The target is a lipocalin-like domain-containing protein from Alteromonadales.

Target sequence: MSKVFIIAFLFLVQGCVAKSDDELSKLIIGTWSYNYDSGSYGFIEYTDDGDKCEMNFSFGQTGNLSVDLYWNKWKIEDSIIKSEMWASSTSFLQKGYVIHDKIIELNGEKLSVDMIIPKGDYKVEYHHKSNKSESGKVCSIVKMHLTRN

Starting minibinder sequence: SDEEYIREAIGNEDVIRMRQSWSLEQLRGLHALLSSFVATNTNLSGEQREKLEKLTEAVRILAEQRKAKDAAAA

Structure prediction before any mutation:
């Protein structure tokens, strides 16, 4: 096999292979907004120093808004966003809780994941789509509120 | 009234939490985020947009109340 074949093989592999974890880690930085069919809305900010901050807004049956705040530490391994809860405004998602989001699509405009939730002897996956938002201060709001608690 | 409007838009538990522990800077930051979200999301239904606009206005009112509270405590 000549050097030309090796180069051509690398181009073909590169064209068919998903983005590297390092590239995904750079693309995910910033603020993302979502609007799920279940009736929840929100913002998630990923920072380059490993913070993942979320404000989740949901509407109850009576139309009342609920606001939940989450501060996670994040990293990407094998195209999976691994998030570990650092602080939470909810009692059911406590420090140390781990969430795995398998990245389906990530570019400068869209982030799609399959969130993997253990349920007894099997796992349930939830598909979530979000869009890149203008730069926001989600982490400054969330971290300031949760550290005061 | 403003109080009734806020409680209908946000919910009693969240109003108490936001009023007690959110600074003026945090409330203004949230208002900016919500305003940007509503302005940039073209796929919102009419009902979703209305609820988010009510939330945005409720947060604005909370920020004004916090500003007045901070001025009175000075």
């Amino acid at each position: 096999m000549s050097k030309v074949f090796i180069i051509a093989f690398l181009f073909l592999v590169q064209g068919c292979v998903a983005k590297s974890d390092d590239e995904l880690s750079k693309l995910i930085i910033g603020t993302w907004s979502y609007n799920y069919d279940s009736g929840s809305y929100g913002f998630i900010e990923y920072t380059d120093d490993g913070d993942k901050c979320e404000m989740n807004f949901s509407f109850g049956q009576t139309g009342n808004l609920s606001v939940d705040l989450y501060w996670n530490k994040w990293k990407i391994e094998d195209s999976i966003i691994k998030s570990e809860m650092w602080a939470s405004s909810t009692s059911f998602l406590q420090k140390g809780y781990v969430i795995h989001d398998k990245i389906i699509e990530l570019n400068g405009e869209k982030l799609s994941v399959d969130m993997i939730i253990p349920k007894g002897d099997y796992k349930v996956e939830y598909h979530h789509k979000s869009n890149k938002s203008e730069s926001g201060k989600v982490c400054s709001i969330v971290k300031m509120h949760l550290t005061r608690n | 009234s403003d109080e009734e409007y806020i409680r209908e838009a946000i919910g009693n538990e969240d109003v108490i939490r936001m009023r007690q522990s959110w600074s003026l800077e945090q409330l203004r930051g949230l208002h900016a985020l919500l305003s940007s979200f509503v302005a940039t999301n073209t796929n919102l239904s009419g009902e979703q947009r209305e609820k988010l606009e009510k939330l945005t206005e409720a947060v604005r009112i909370l920020a004004e109340q916090r500003k007045a509270k901070d001025a009175a405590a000075a």

All structures and binding outcomes described here are predictions, with no affinity measurements behind them.

The starting design serves as the first template, the best design so far, on which each trial is built and against which it is judged. Trial 1 makes the mutation N41Y, which is predicted to be deleterious. A small amide in a binder loop gives way to a large aromatic ring. Neither version can be placed reliably on the target, so no contact accounts for the difference.

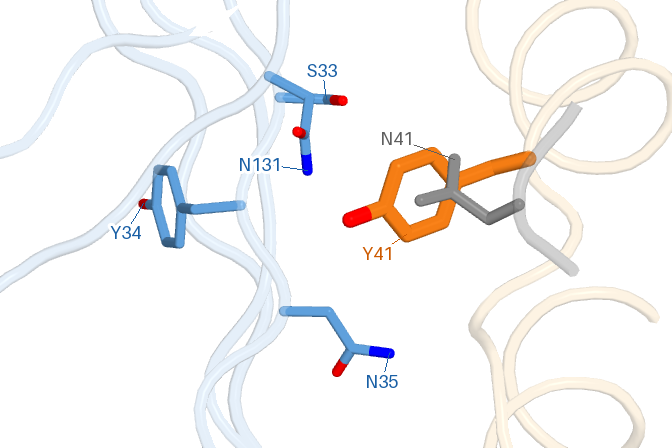
N41Y is shown with target Ser33, Tyr34, Asn35 and Asn131, with the old side chain in gray, the new one in orange and target residues in blue. Here and below, any dashes link polar atoms that lie close in one sampled model; some don't hold up in repeat predictions, and the text doesn't count them.

Trial 2 introduces S36A and is predicted to be neutral. The mutation removes a hydroxyl from the binder's third helix. Alanine generally suits a helix better than serine does, but the binding mode remains undefined and the template keeps Ser36.

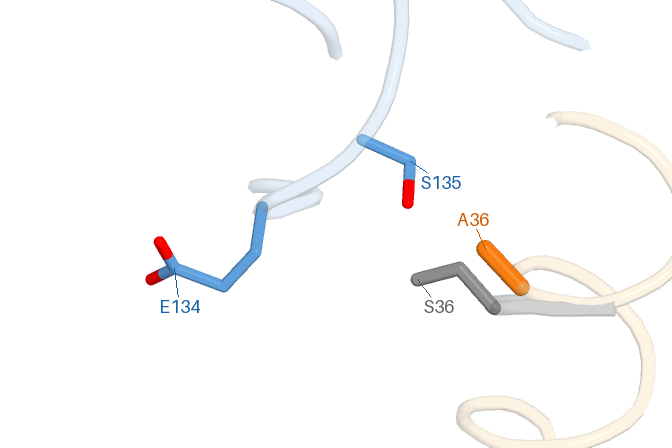
S36A is shown with target Glu134 and Ser135.

Trial 3 combines W22I and L33M, a pair disfavored by the calculation. The binder trades a loop tryptophan for a smaller, branched residue, and a leucine in its third helix for a more flexible methionine. Both positions stay hydrophobic. There is no dependable complex to inspect, and the effects of the two mutations cannot be separated.

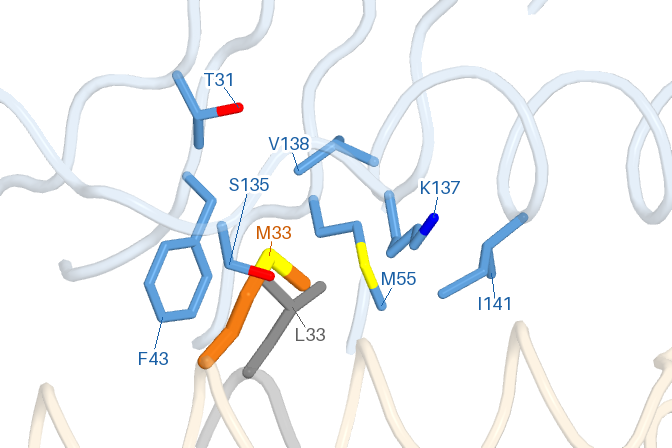
L33M is shown with target residues including Phe43, Met55, Val138 and Ile141.

In trial 4, K51E is predicted to be deleterious. It reverses a charge on the binder's fourth helix, but the binder's placement is too uncertain to tie the result to any target residue.

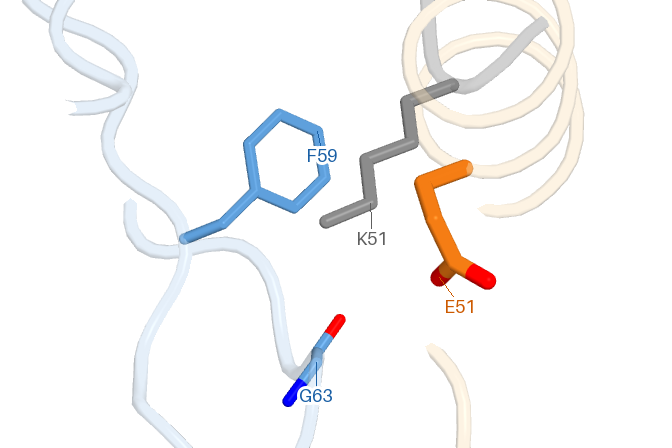
K51E is shown with target Phe59 and Gly63.

Trial 5 pairs R17M with N41G, and the calculation disfavors the result. The binder's second helix loses a positive charge, while its loop gains the backbone freedom of glycine. Either could matter, and there are no reliable contacts to decide between them.

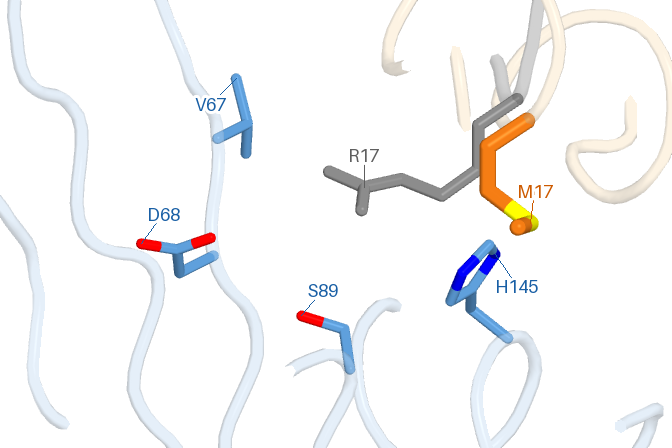
R17M is shown with target Val67, Asp68, Ser89 and His145.

L34M, the mutation in trial 6, is predicted to be deleterious. It replaces a branched side chain on the binder's third helix with an unbranched one of similar volume. The exchange is chemically conservative, and with the complex still unresolved its cost goes unexplained.

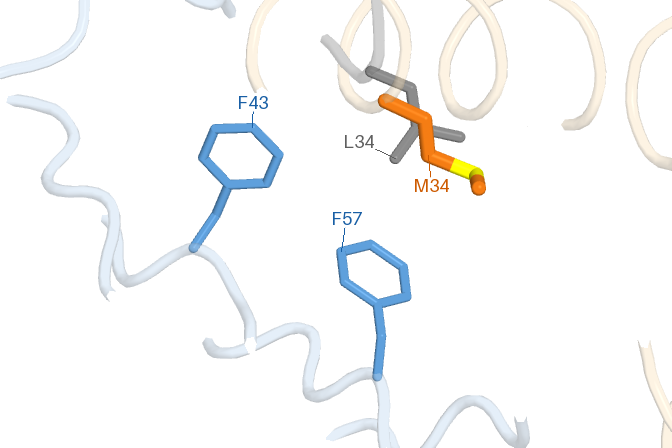
L34M is shown with target Phe43 and Phe57.

Trial 7 tests L52Q, which is disfavored by the calculation. A polar amide takes the place of a hydrocarbon side chain on the binder's fourth helix. Loss of hydrophobic packing is a plausible cause, although neither design offers a trustworthy interface in which to check it.

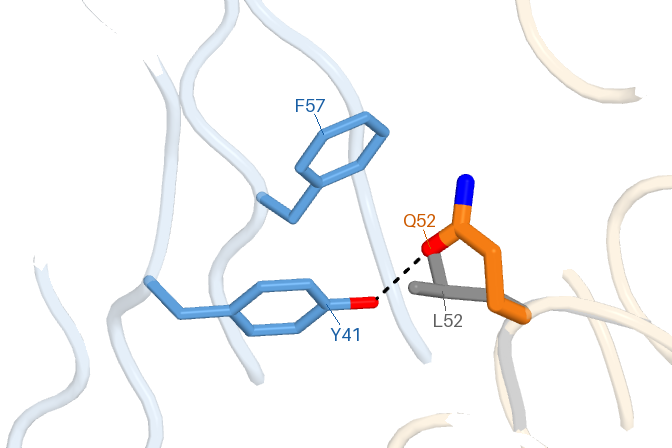
L52Q is shown with target Tyr41 and Phe57, with the old binder superimposed on the new pose.

In trial 8, Q20N and L44Y together are predicted to be deleterious. The first shortens an amide side chain in the binder's second helix, and the second puts an aromatic ring in a loop. No settled binding mode emerges to explain this, and the starting design remains the template.

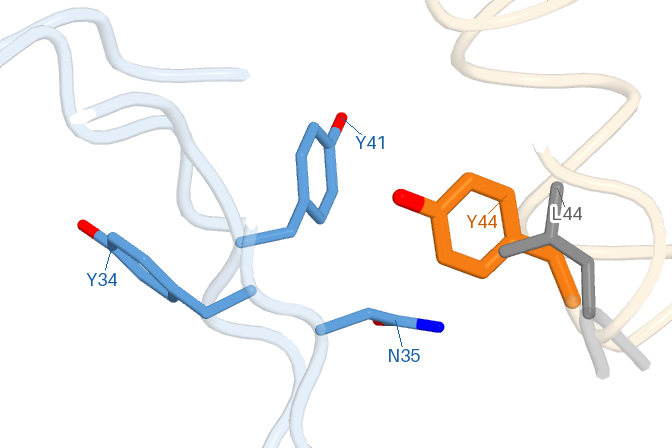
L44Y is shown with target Tyr34, Asn35 and Tyr41.

Trial 9 introduces Q26E, which is strongly favored by the calculation. With Gln26 the binder has no well-defined position on the target, and with Glu26 it acquires one. From the binder's third helix, the glutamate rests against Met144 and His145 on a target helix, hydrogen bonds to both the backbone and side chain of His145, and forms a salt bridge with target Arg148.

Glutamine and glutamate have nearly the same shape, so the gain probably comes from exchanging a neutral amide for a carboxylate that complements the arginine and histidine. The Q26E variant becomes the template.

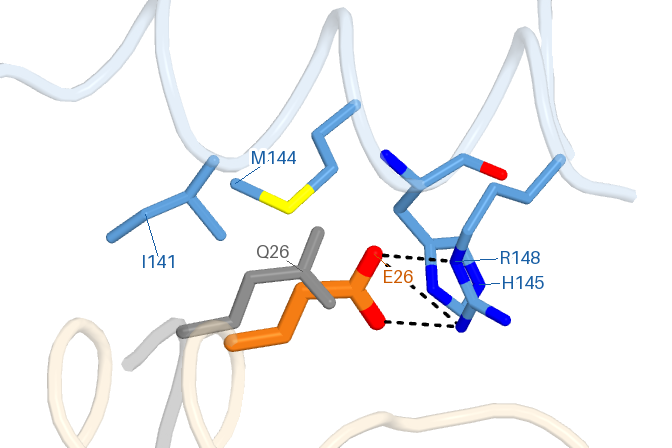
Q26E is shown with target Ile141, Met144, His145 and Arg148.

Trial 10 adds D14L and L33Q, a combination predicted to be strongly deleterious. In the template, Asp14 on the binder's second helix only grazes target Leu65 and Ser66. Binder Leu33, by contrast, nestles against the target's hydrophobic Phe43, Met55, Val138 and Ile141, along with loop residues Ser135 and Gly136.

After the mutations, the binder no longer has a reliable placement. A likely reason is that glutamine would shed water to enter this largely nonpolar patch and find few hydrogen bonds in return, though D14L may also contribute.

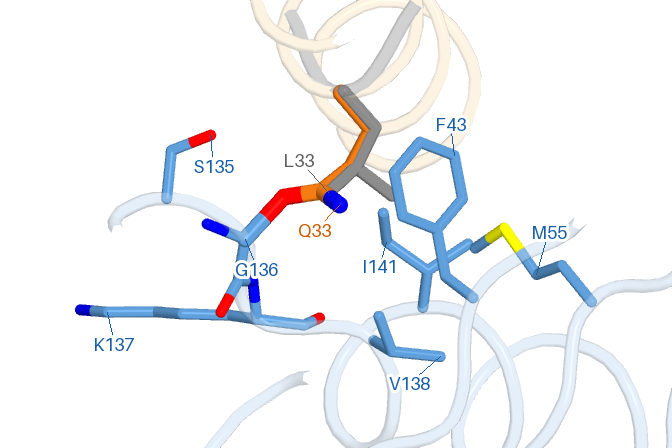
L33Q is shown with target residues including Phe43, Met55, Ser135, Val138 and Ile141.

Trial 11 changes the same positions with D14S and L33I, and is predicted to be strongly beneficial. Where the aspartate made only glancing contact, binder Ser14 lies against target Leu65 and hydrogen bonds to its backbone. Binder Ile33 retains the packing with target Phe43, Met55 and Val138, gives up that with Gly136 and Ile141, and makes a backbone hydrogen bond to Ser135. Elsewhere, binder Trp22 reaches target Val67, and binder Asn43 and Gln48 gain hydrogen bonds to target Asn35, while binder Leu55 leaves target Leu65.

Serine can donate a hydrogen bond, which a charged aspartate side chain cannot, and isoleucine changes shape while staying hydrophobic. Either feature could help, but the gain can be assigned only to the pair. Both mutations join Q26E in the template.

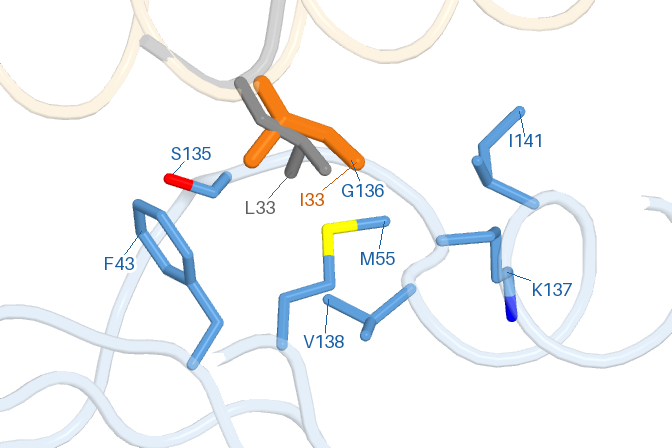
L33I is shown with target residues including Phe43, Met55, Ser135, Val138 and Ile141.

In trial 12, R19F with N41Y is predicted to be neutral. Arg19, in the binder's second helix, has no persistent target partner, and phenylalanine there only brushes target Leu65 and Val67. Binder Tyr41 packs against target Asn35, whereas the asparagine merely skimmed Ser33 and Asn35.

Binder Asn12 and Val15 also gain contacts around target Leu65, but binder Ser14 loses its packing there, and binder Ser21 loses its backbone hydrogen bonds to target Arg148 and Asn149. The gains and losses may roughly cancel, and the template is unchanged.

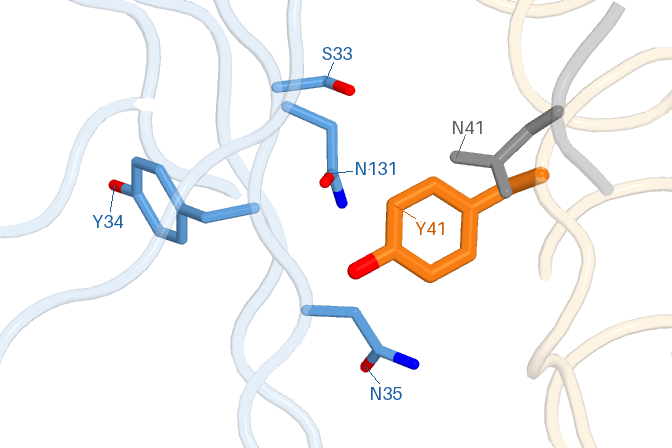
N41Y is shown with target Ser33, Tyr34, Asn35 and Asn131.

S23F and E25K, made together in trial 13, are strongly disfavored by the calculation. In a binder loop, Phe23 lies against target Arg148, which the serine scarcely reached. On the binder's third helix, Lys25 contacts target Met144, as the glutamate did. Binder Ser21, however, loses its hydrogen bond to target Asn149, and binder Asn43 and Leu44 lose contacts with target Asn35.

Turning a negative charge positive in the neighborhood of target Arg148 may be costly, or the bulky ring may shift the binder. The trial does not distinguish these possibilities.

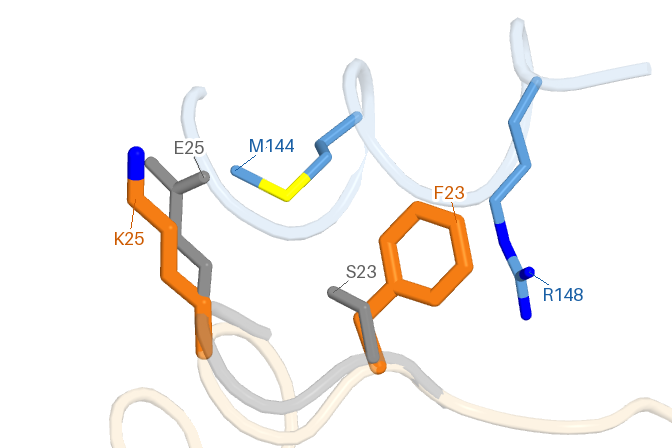
E25K and S23F are shown with target Met144 and Arg148.

Trial 14 combines E26Q with N41Y and is predicted to be strongly deleterious. In the template, binder Glu26 bonds to target His145 and Arg148, while binder Asn41 is peripheral. The variant has no dependable binding mode. Loss of the carboxylate is the likelier cause, since Tyr41 was tolerated in trial 12, although N41Y alone was disfavored in the starting design.

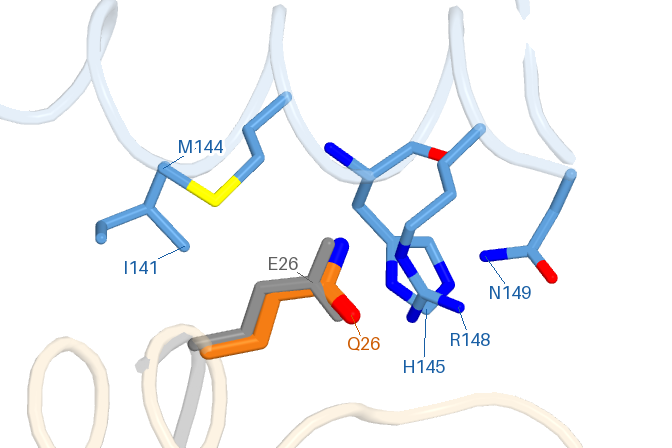
E26Q is shown with target Ile141, Met144, His145, Arg148 and Asn149, with the variant superimposed on the earlier design's pose.

Trial 15 pairs S23E with E26Q, and the calculation strongly disfavors it. Binder Glu23 forms a salt bridge with target Arg148, in place of the serine's faint contact. Binder Gln26 still touches target Met144 and hydrogen bonds to the backbone of Ile141, but lacks the glutamate's interactions with His145 and Arg148. Binder Leu55 regains target Leu65, while binder Ser14, Ser21 and Glu25 lose contacts.

A salt bridge to the same arginine from another position thus does not rescue the design. This suggests that the location of the carboxylate matters, perhaps because from position 26 it also engages target His145.

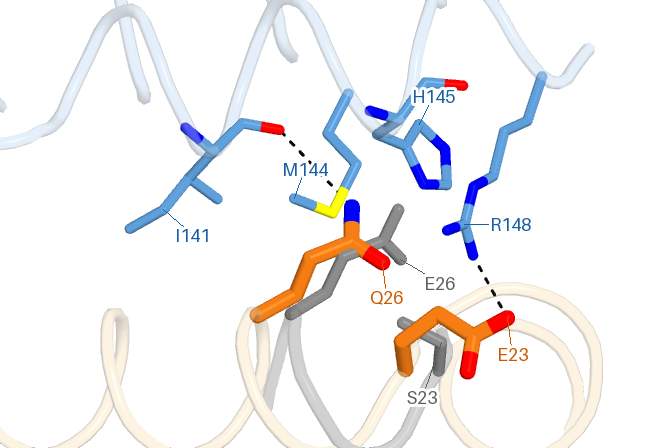
E26Q and S23E are shown with target Ile141, Met144, His145 and Arg148.

In trial 16, E26Q alone is predicted to be strongly deleterious. Binder Gln26 preserves the packing against target Met144 and His145, but the hydrogen bonds to His145 and the salt bridge to Arg148 disappear. Farther away, binder Gln48 loses its hydrogen bond to the backbone of target Asn35.

This trial isolates position 26. Because local packing survives, the loss is most reasonably attributed to the carboxylate's polar interactions, and it could also account for much of the result in the two preceding trials.

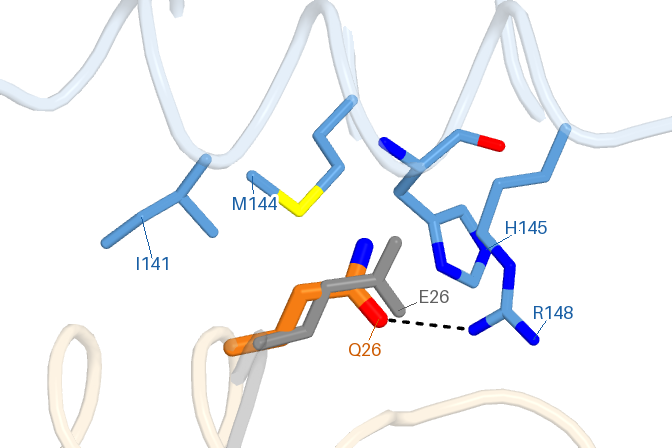
E26Q is shown with target Ile141, Met144, His145 and Arg148.

Trial 17 makes E26Q and L44T, which together are strongly disfavored by the calculation. Binder Gln26 keeps only its packing against target Met144. In the binder loop, Thr44 hydrogen bonds to target Asn35, where leucine had simply packed. Binder Glu13 and Trp22 gain contacts with target Asn64 and Ile141, respectively, while binder Ser21, Ile33 and Leu34 lose theirs with target Asn149, Ser135 and Phe57. The new interactions apparently cannot make up for the missing glutamate.

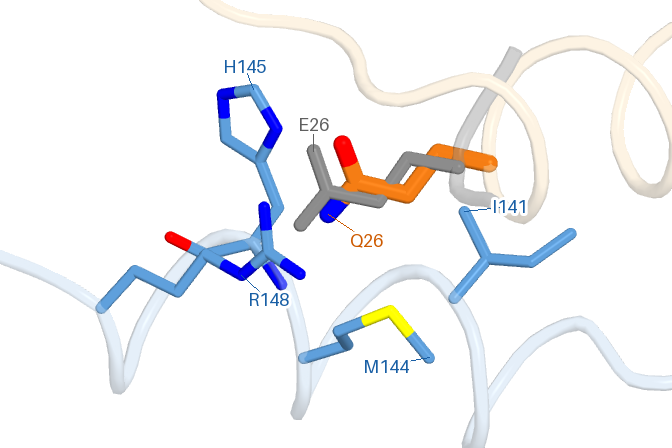
E26Q is shown with target Ile141, Met144, His145 and Arg148.

The best design overall is the template from trial 11, carrying D14S, Q26E and L33I. It is strongly favored over the starting design and has a confidently predicted interface.

Final minibinder sequence: SDEEYIREAIGNESVIRMRQSWSLEELRGLHAILSSFVATNTNLSGEQREKLEKLTEAVRILAEQRKAKDAAAA

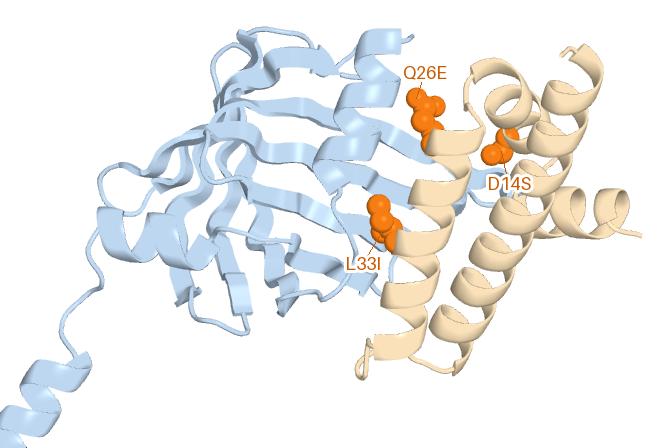
The whole final complex is shown with the target in pale blue, the binder in pale orange and the side chains that differ from the start as orange spheres.

Against this target, the predictions most clearly favor a glutamate at binder position 26, where it can pack against target Met144 and bond to both His145 and Arg148. They also favor a branched hydrophobic residue at position 33, facing target Phe43, Met55 and Val138, and a small hydrogen-bonding residue at position 14, beside the backbone of target Leu65. The support for isoleucine and serine at these positions applies to the pair.

Around them, the modelled interface uses binder Leu30, Leu34, Phe37, Leu52 and Leu55 to cover a largely nonpolar strand surface that includes target Tyr41, Phe43, Met55, Phe57 and Phe59. Binder Trp22 lies against target Val67, Leu69 and His145. Hydrogen bonds link binder Ile10 and Arg17 to the backbone of target Leu65, and binder Asn43 and Gln48 to target Asn35. Most of these positions are not tested individually, so their roles are inferred from the structure.

The predictions argue against neutralizing binder Glu26 or moving its charge to position 23. They also disfavor glutamine at 33 combined with leucine at 14, and lysine at 25 combined with phenylalanine at 23, while aromatic rings added together at 19 and 41 bring no predicted gain. What they favor is a well-fitted hydrophobic face with a precisely placed carboxylate beside it.